Reading a minibinder's interface with an HscB homolog

The target is a co-chaperone protein HscB homolog from a Betaproteobacteria bacterium: MLLLDKNYFELLNLPRTFAIDERLLEQKYRDLVAAVHPDRFVTDSPEQRRLAMQAATLANEAWRCLRDPCSRAAYLCRLEGISVDAAARAGASAEFLTEQMEWREALDEARLAARLSDLQGLKINVAEARQRVLANVTELIDTRANFEAAAGLVGQLMYIDRFSEQVDEAIDDLS

The starting design is a 72-residue minibinder: SEPERLLRFVEETLAELERMPRDNPEKYLEYYGPGDFARKRLRELLAAGEIDREVVERELERFERLFDRVAQ

Predicted structure:
């Protein structure tokens, strides 16, 4: 089967949607990797071996892209011809910026107080905000097909994920 | 005050951007980082007369130097 002309969803035989079953994604990835394993091409021509190696590389790329909600959303936007860079710049809101200021202040205060419970509470708040953004991306992509608005939210997801890492680092520093 | 809180947020955001790895800048991560949010808000407050021009210009110049270094 020629797999080089397929997008990642087609390559893994998955619906082209933002909402995915993560266990099914992993299963489809494992099935593809097994199907293109070199041991299945015992009497390979050089061309067949090259195609198998390309398919394995593409399977790994598809897996990394689709398993992460941020890169998955960006990829879906790109498939629709949307410049994620430009749309994400336009997507900031005063409400989101205010929330980020409050989070940064809470992180600083929790670090100064060396209070693990404050950091754990902040982590929960960040996770709840992340889920709200993900729900909005799901609605925009899967229900409204509004990929330009979804690309605006990708920037928020990137910031949230980076901030969550900083909270985790602060928690680790106290451990 | 709100302008002072924003300036502190900007300073901390710039410090985080300076600590990010330079050897693997995914372009859209650098592009979508907190820098774009902070720059936009600083310009809005400047236009509203709520923040000092010299302070804003200093912080914006720091953003530009940082982004130039990352783009290398």
């Amino acid at each position: 089967m020629l797999l080089l002309d397929k997008n990642y969803f087609e390559l893994l035989n998955l619906p082209r949607t933002f909402a995915i079953d993560e266990r099914l994604l992993e299963q489809k990835y494992r099935d593809l990797v097994a199907a293109v394993h070199p041991d299945r091409f015992v009497t390979d021509s050089p061309e067949q071996r090259r195609l198998a190696m390309q398919a394995a590389t593409l399977a790994n790329e598809a897996w990394r892209c689709l398993r992460d909600p941020c890169s998955r959303a960006a990829y879906l936007c790109r498939l629709e011809g949307i410049s994620v860079d430009a749309a994400a710049r336009a997507g900031a809101s005063a409400e989101f910026l205010t929330e980020q200021m409050e989070w940064r202040e809470a992180l600083d205060e929790a670090r100064l107080a060396a209070r693990l419970s404050d950091l754990q509470g902040l982590k929960i708040n960040v996770a709840e905000a992340r889920q709200r953004v993900l729900a909005n991306v799901t609605e925009l992509i899967d229900t409204r097909a509004n990929f330009e608005a979804a690309a605006g939210l990708v920037g928020q997801l990137m910031y949230i994920d980076r901030f969550s890492e900083q909270v985790d680092e602060a928690i680790d520093d106290l451990s | 005050s709100e302008p002072e809180r924003l300036l502190r947020f900007v300073e901390e955001t710039l410090a985080e951007l300076e600590r990010m790895p330079r050897d693997n800048p995914e372009k859209y991560l650098e592009y979508y980082g907190p820098g774009d949010f902070a720059r936009k808000r600083l310009r809005e407050l400047l236009a509203a007369g709520e923040i000092d021009r010299e302070v804003v210009e200093r912080e914006l110049e720091r953003f530009e130097r940082l982004f130039d270094r990352v783009a290398q």

The target site is mostly helical. It combines nonpolar and aromatic residues (Val84, Ala88, Ala92, Phe96, Leu97, Met101, Met158, Tyr159) with charged ones, including Asp85, Arg89, Arg104, Glu105, Asp108 and Arg162. All structures and effects described here come from computation, not measurement, and real binding may differ.

Each variant is compared with the template, the best design so far. The first template is the starting design, which the model cannot place reliably on the target.

Is the Tyr31Phe variant predicted to hold onto the target as well as before? Yes, about as well. Removing this hydroxyl from the binder's second helix leaves a ring with no consistent target contact, and the template stays.

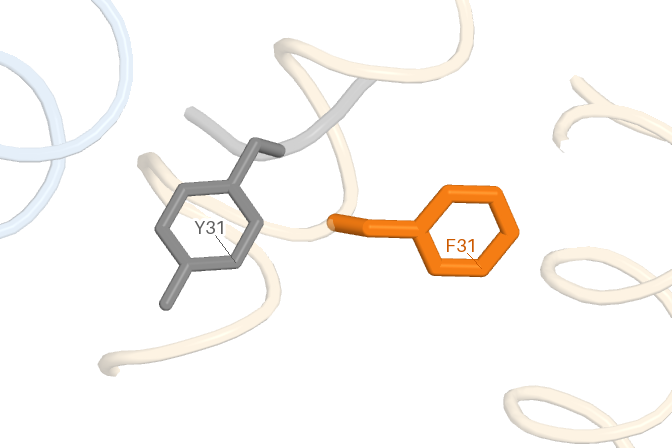
Tyr31Phe with the old binder laid onto the new pose and no target residue near enough to draw; close-ups show old side chains gray, new ones orange and target residues blue. Throughout, dashed lines are the polar contacts of just the one model drawn; a bond that most other predictions lack is treated as absent in the text.

Could Phe37Ala boost the binder's predicted affinity? Yes, it likely does. The binder now takes a defined position, with Ala37, in its second helix, resting against the target's Ala92 and Leu97. A methyl group may let the helix approach where a bulky ring would not. This variant becomes the template.

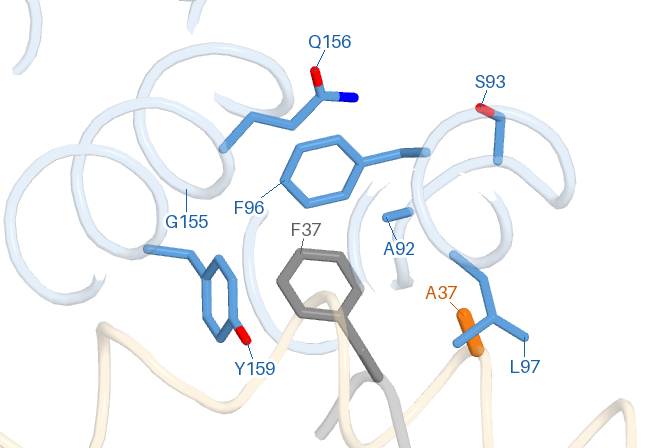
Phe37Ala with target residues including Ala92, Phe96 and Leu97.

Would Glu12Tyr/Ala38Gly hurt the binder's modelled grip? Yes, it is expected to weaken binding greatly, and no reliable pose remains. In the template, Glu12 of the first helix forms a salt bridge with target Arg104, while Ala38 of the second grazes Leu97. Tyrosine swaps charge for bulk and glycine can loosen a helix, so either could be responsible. Neither is kept.

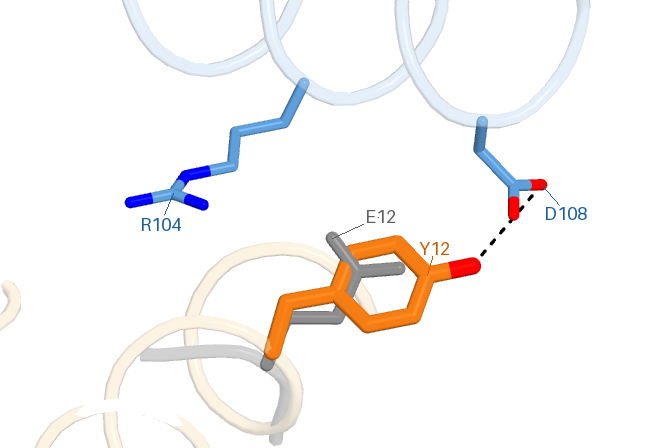
Glu12Tyr with the target's Arg104 and Asp108.

Does Glu12Gln still hold on as well in the prediction? Yes, just about. Glu12 pairs with target Arg104 but also sits near the like-charged Asp108. Neutral glutamine gives up the salt bridge and hydrogen-bonds to Asp108, plausibly an even trade. Elsewhere, binder Phe9 gains contact with Tyr159 and binder Arg5 leaves Met101. The template is unchanged.

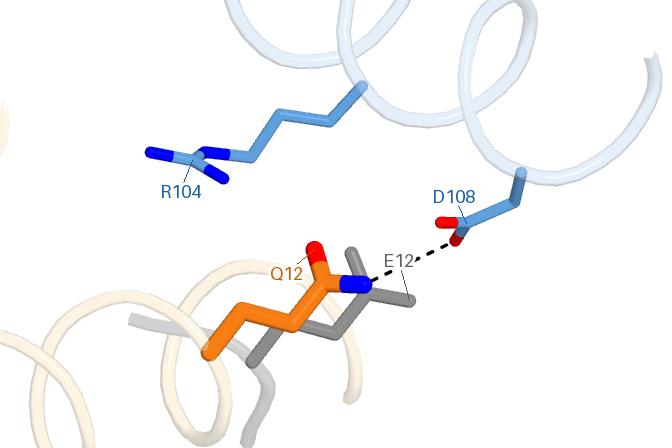
Glu12Gln beside target Arg104 and Asp108.

Could Glu30Ile/Tyr32Phe raise the computed affinity? Yes, binding likely improves. Both positions lie in the binder's second helix. Ile30 keeps the glutamate's contacts with target Met158 and Arg162 and adds Tyr159, neighbors that may suit a nonpolar side chain. Phe32 gives up the tyrosine's contact with Ala88 and hydrogen bond to Arg89, lying against Asp85 instead. Their contributions cannot be separated, and both enter the template.

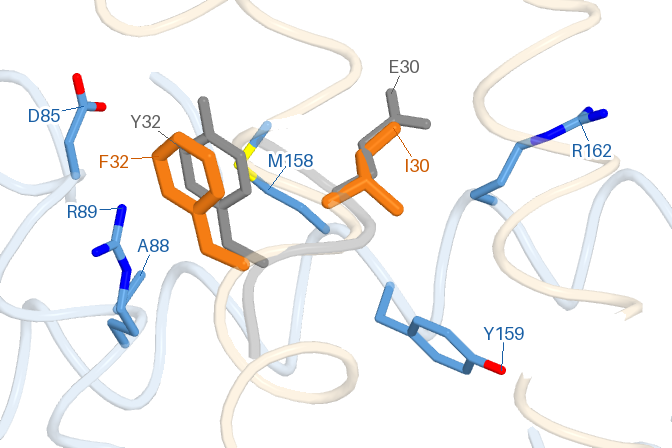
Glu30Ile/Tyr32Phe with target Asp85, Ala88, Arg89, Met158, Tyr159 and Arg162.

Would Phe32Gln loosen the predicted grip? No, binding should hold steady. The side chain's contact shifts from target Asp85 to Arg89. This position faces charged residues and apparently does not need an aromatic ring. The template retains Phe32.

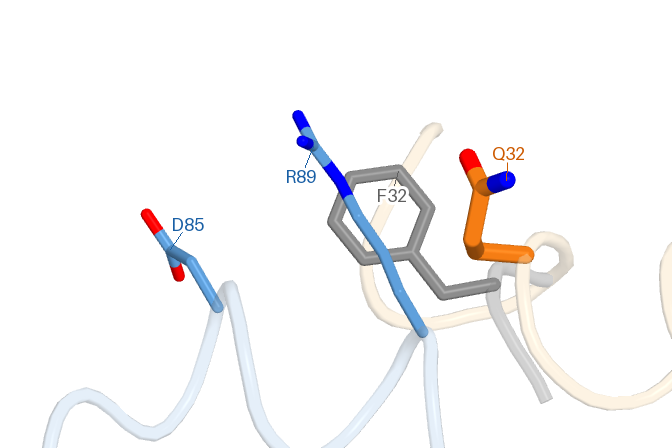
Phe32Gln with the target's Asp85 and Arg89.

Is Leu6Tyr/Ala38Pro expected to hold on as well as the template? No, far less well, and its placement becomes uncertain. Leu6, in the binder's first helix, had nestled against target Met101, where tyrosine may be too large. Proline, replacing the alanine beside Leu97, lacks the backbone amide hydrogen needed within a helix. Either could explain the loss, and both are dropped.

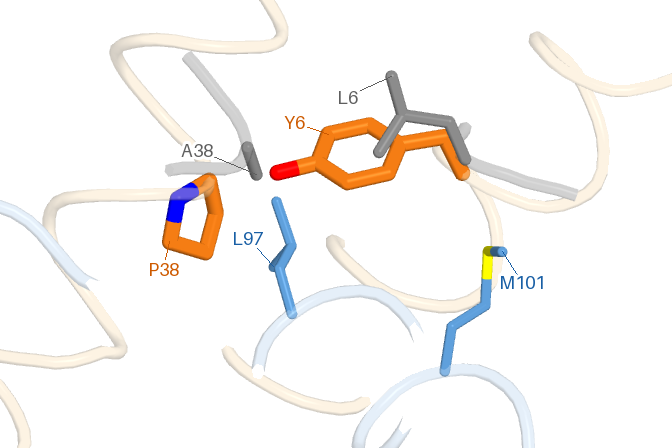
Leu6Tyr/Ala38Pro near target Leu97 and Met101.

Could Ile30Pro boost predicted binding? Yes, and by a large margin. Pro30 still touches target Met158 and Arg162 but loses Tyr159, so its own contacts do not explain the gain. Its neighbors may: binder Leu29 moves from Met158 to Val84 and Ala88, and binder Tyr31 gains a hydrogen bond to Arg162. Proline's rigid backbone perhaps shapes this early stretch of the second helix to fit the site. Pro30 joins the template.

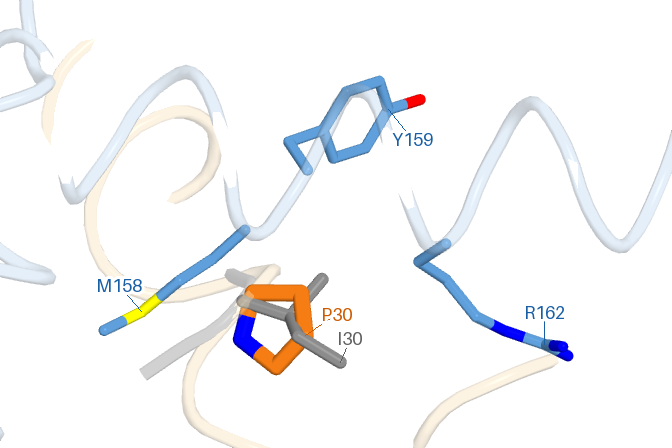
Ile30Pro with target Met158, Tyr159 and Arg162.

Would Arg5Tyr/Leu6Tyr hurt the computed grip? Yes, severely, leaving no dependable pose. Two large rings in the first helix replace Arg5's salt bridge to target Glu105 and Leu6's contact with Met101. Tyr6 has now appeared in two sharp declines, which makes it suspect, though it is never tested alone. The template stands.

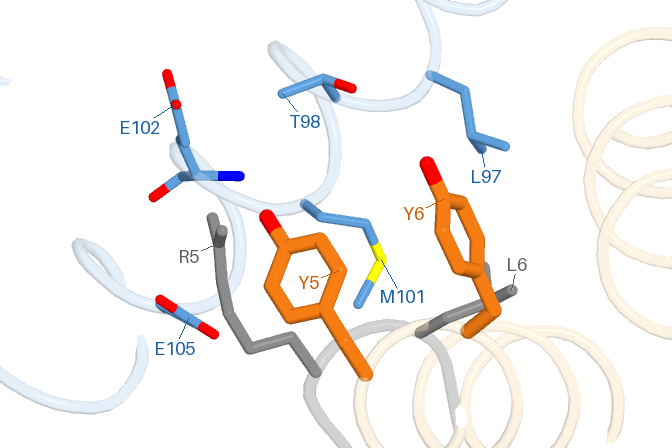
Arg5Tyr/Leu6Tyr with target residues including Met101 and Glu105.

Does Leu6Asp hold on as well in the model? No, predicted binding falls steeply and the binder loses its defined position. This single substitution shows that position 6 matters. A short, charged aspartate prefers water and probably cannot replace leucine against target Met101. Leu6 stays.

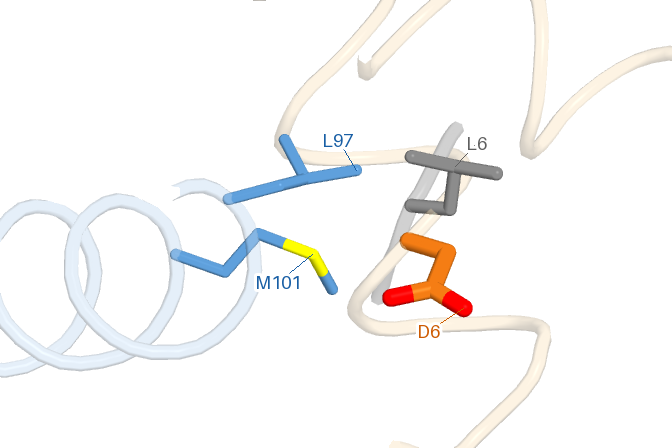
Leu6Asp laid onto the template's pose, with target Leu97 and Met101.

Could Leu6Glu/Asp36Ala increase the expected affinity? No, it likely reduces it greatly, again without a trustworthy pose. Glutamate brings another negative charge to the spot facing target Met101, while alanine removes the second helix's salt bridge from Asp36 to Arg89. Given the aspartate result, position 6 might account for everything, so Asp36's importance remains unknown. Neither substitution is adopted.

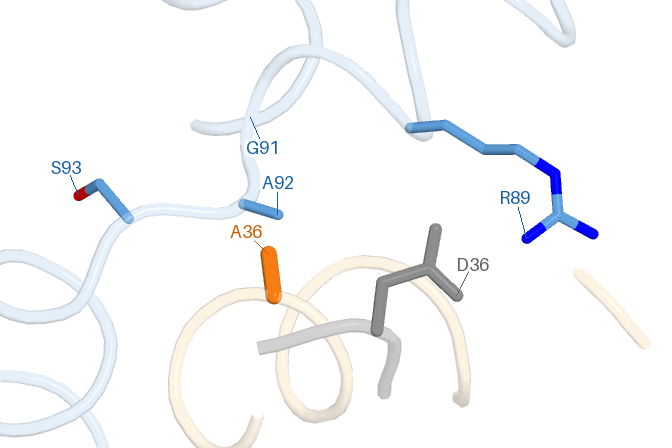
Asp36Ala laid onto the template's pose, near target Arg89, Ala92 and Ser93.

Would Arg5Gln/Ala37Leu weaken the modelled grip? Yes, it is predicted to. Gln5 trades the salt bridge with target Glu105 for a hydrogen bond. Leu37 keeps Ala92 and Leu97 and adds Ser93, but other contacts shift: binder Leu29 moves from Val84 to Met158, and binder Glu16 loses its hydrogen bond to Gln166. Leucine may wedge the helix aside, consistent with alanine's advantage over phenylalanine, though the lost charge could also matter. The template carries on unchanged.

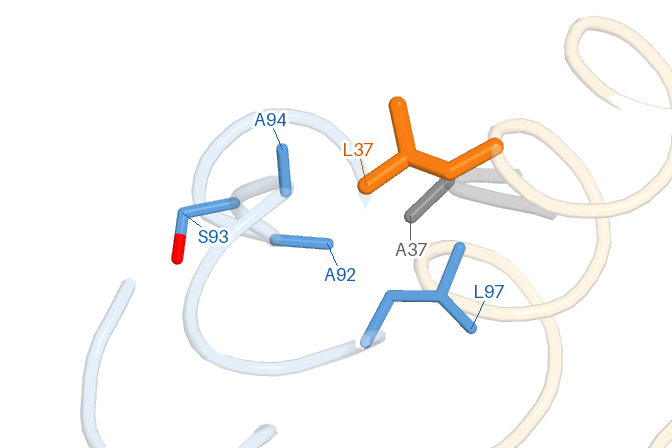
Ala37Leu with target Ala92, Ser93, Ala94 and Leu97.

Is Ala38Leu/Phe67Gly predicted to hold on as well as before? No, much less well. Leu38 meets target Leu97 more fully than alanine does, while Gly67, in the third helix, loses phenylalanine's slight contact with Arg89. Binder Asp36 gains a backbone hydrogen bond to Arg89, but the Glu12 salt bridge to Arg104 disappears, as do Leu29's contacts with Val84 and Ala88. Leucine may crowd the interface, or glycine may destabilize the binder's fold. Both are set aside.

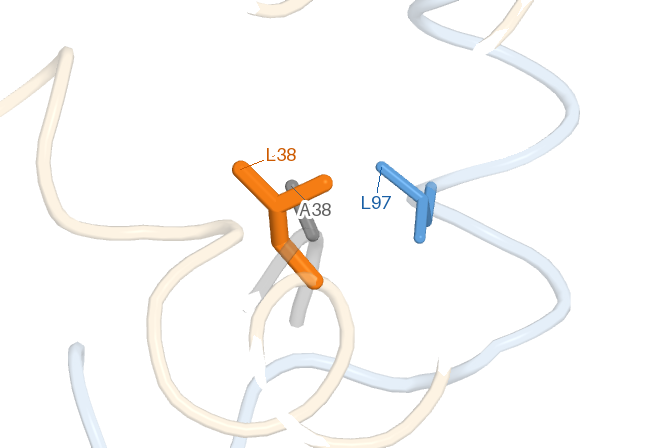
Ala38Leu next to the target's Leu97.

Could Pro25Arg/Pro34Ile boost the computed affinity? Yes, binding likely strengthens. In the second helix, Pro25 has no lasting target contact, whereas Arg25 forms a salt bridge with Asp85. Pro34 touches only Tyr159, whereas Ile34 also reaches Phe96, Leu97 and Gln100, apparently filling a largely hydrophobic patch. Binder Arg41 gains contact with Leu97, although binder Glu16 loses a salt bridge to Arg162. Either substitution could drive the gain, and the pair becomes part of the template.

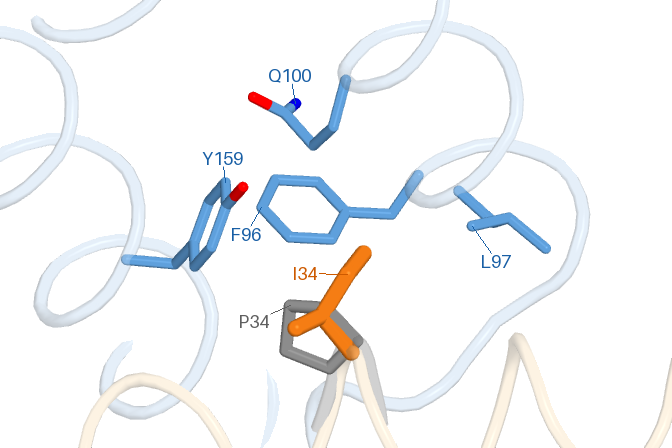
Pro34Ile with target Phe96, Leu97, Gln100 and Tyr159.

Would Arg5Asn/Tyr31Leu hurt the predicted grip? Yes, binding is expected to weaken. The short Asn5 only brushes target Met101 and Glu105, without arginine's salt bridge. Leu31 keeps Tyr159 but loses tyrosine's contact and hydrogen bond with Arg162. Binder Glu16 and Met20 pick up Arg162, while Leu29 loses Val84, and Phe32 and Gly33 lose Ala88. The cost cannot be assigned to one substitution, and neither is kept.

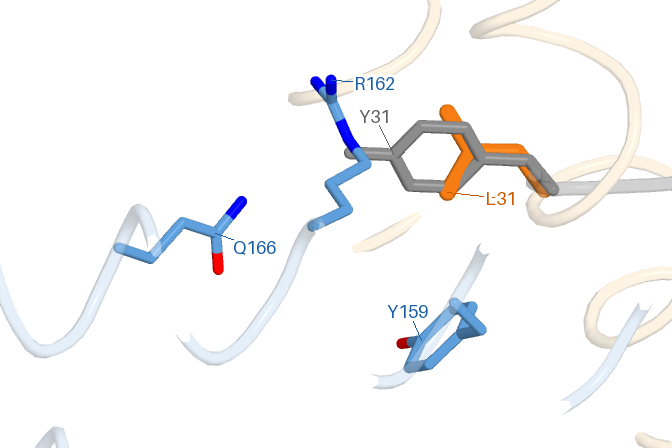
Tyr31Leu with target Tyr159, Arg162 and Gln166.

The best design overall carries Pro25Arg/Glu30Pro/Tyr32Phe/Pro34Ile/Phe37Ala, has a confidently modelled interface and is predicted to bind far better than the start: SEPERLLRFVEETLAELERMPRDNREKYLPYFGIGDAARKRLRELLAAGEIDREVVERELERFERLFDRVAQ

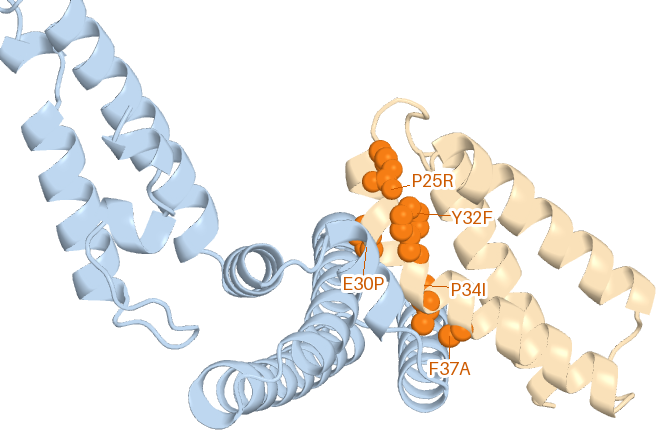
The final complex, with the target pale blue, the binder pale orange and side chains differing from the start as orange spheres.

The predictions favor a nonpolar center carried by the binder's first two helices: Leu6 against target Met101, Phe9 across Leu97, Gln100, Met101 and Arg104, Ile34 by Phe96 and Tyr159, and a small Ala37 against Ala92 and Leu97. Pro30 is favored beside Met158, with Leu29 reaching Val84 and Ala88. Single substitutions support the choices at positions 6, 30 and 37 most directly.

Around that center, the favored design pairs binder Arg5 with target Glu105, Glu12 and Glu16 with Arg104, Arg25 with Asp85, and Asp36 with Arg89, while Tyr31 hydrogen-bonds to Arg162. Positions 12 and 32 each tolerate glutamine.

The predictions argue against negative charge at position 6 and bulk at 37. On weaker evidence from paired substitutions, they also discourage tyrosine at 6 or 12, glycine, proline or leucine at 38, and replacing Arg5, Tyr31 or Phe67.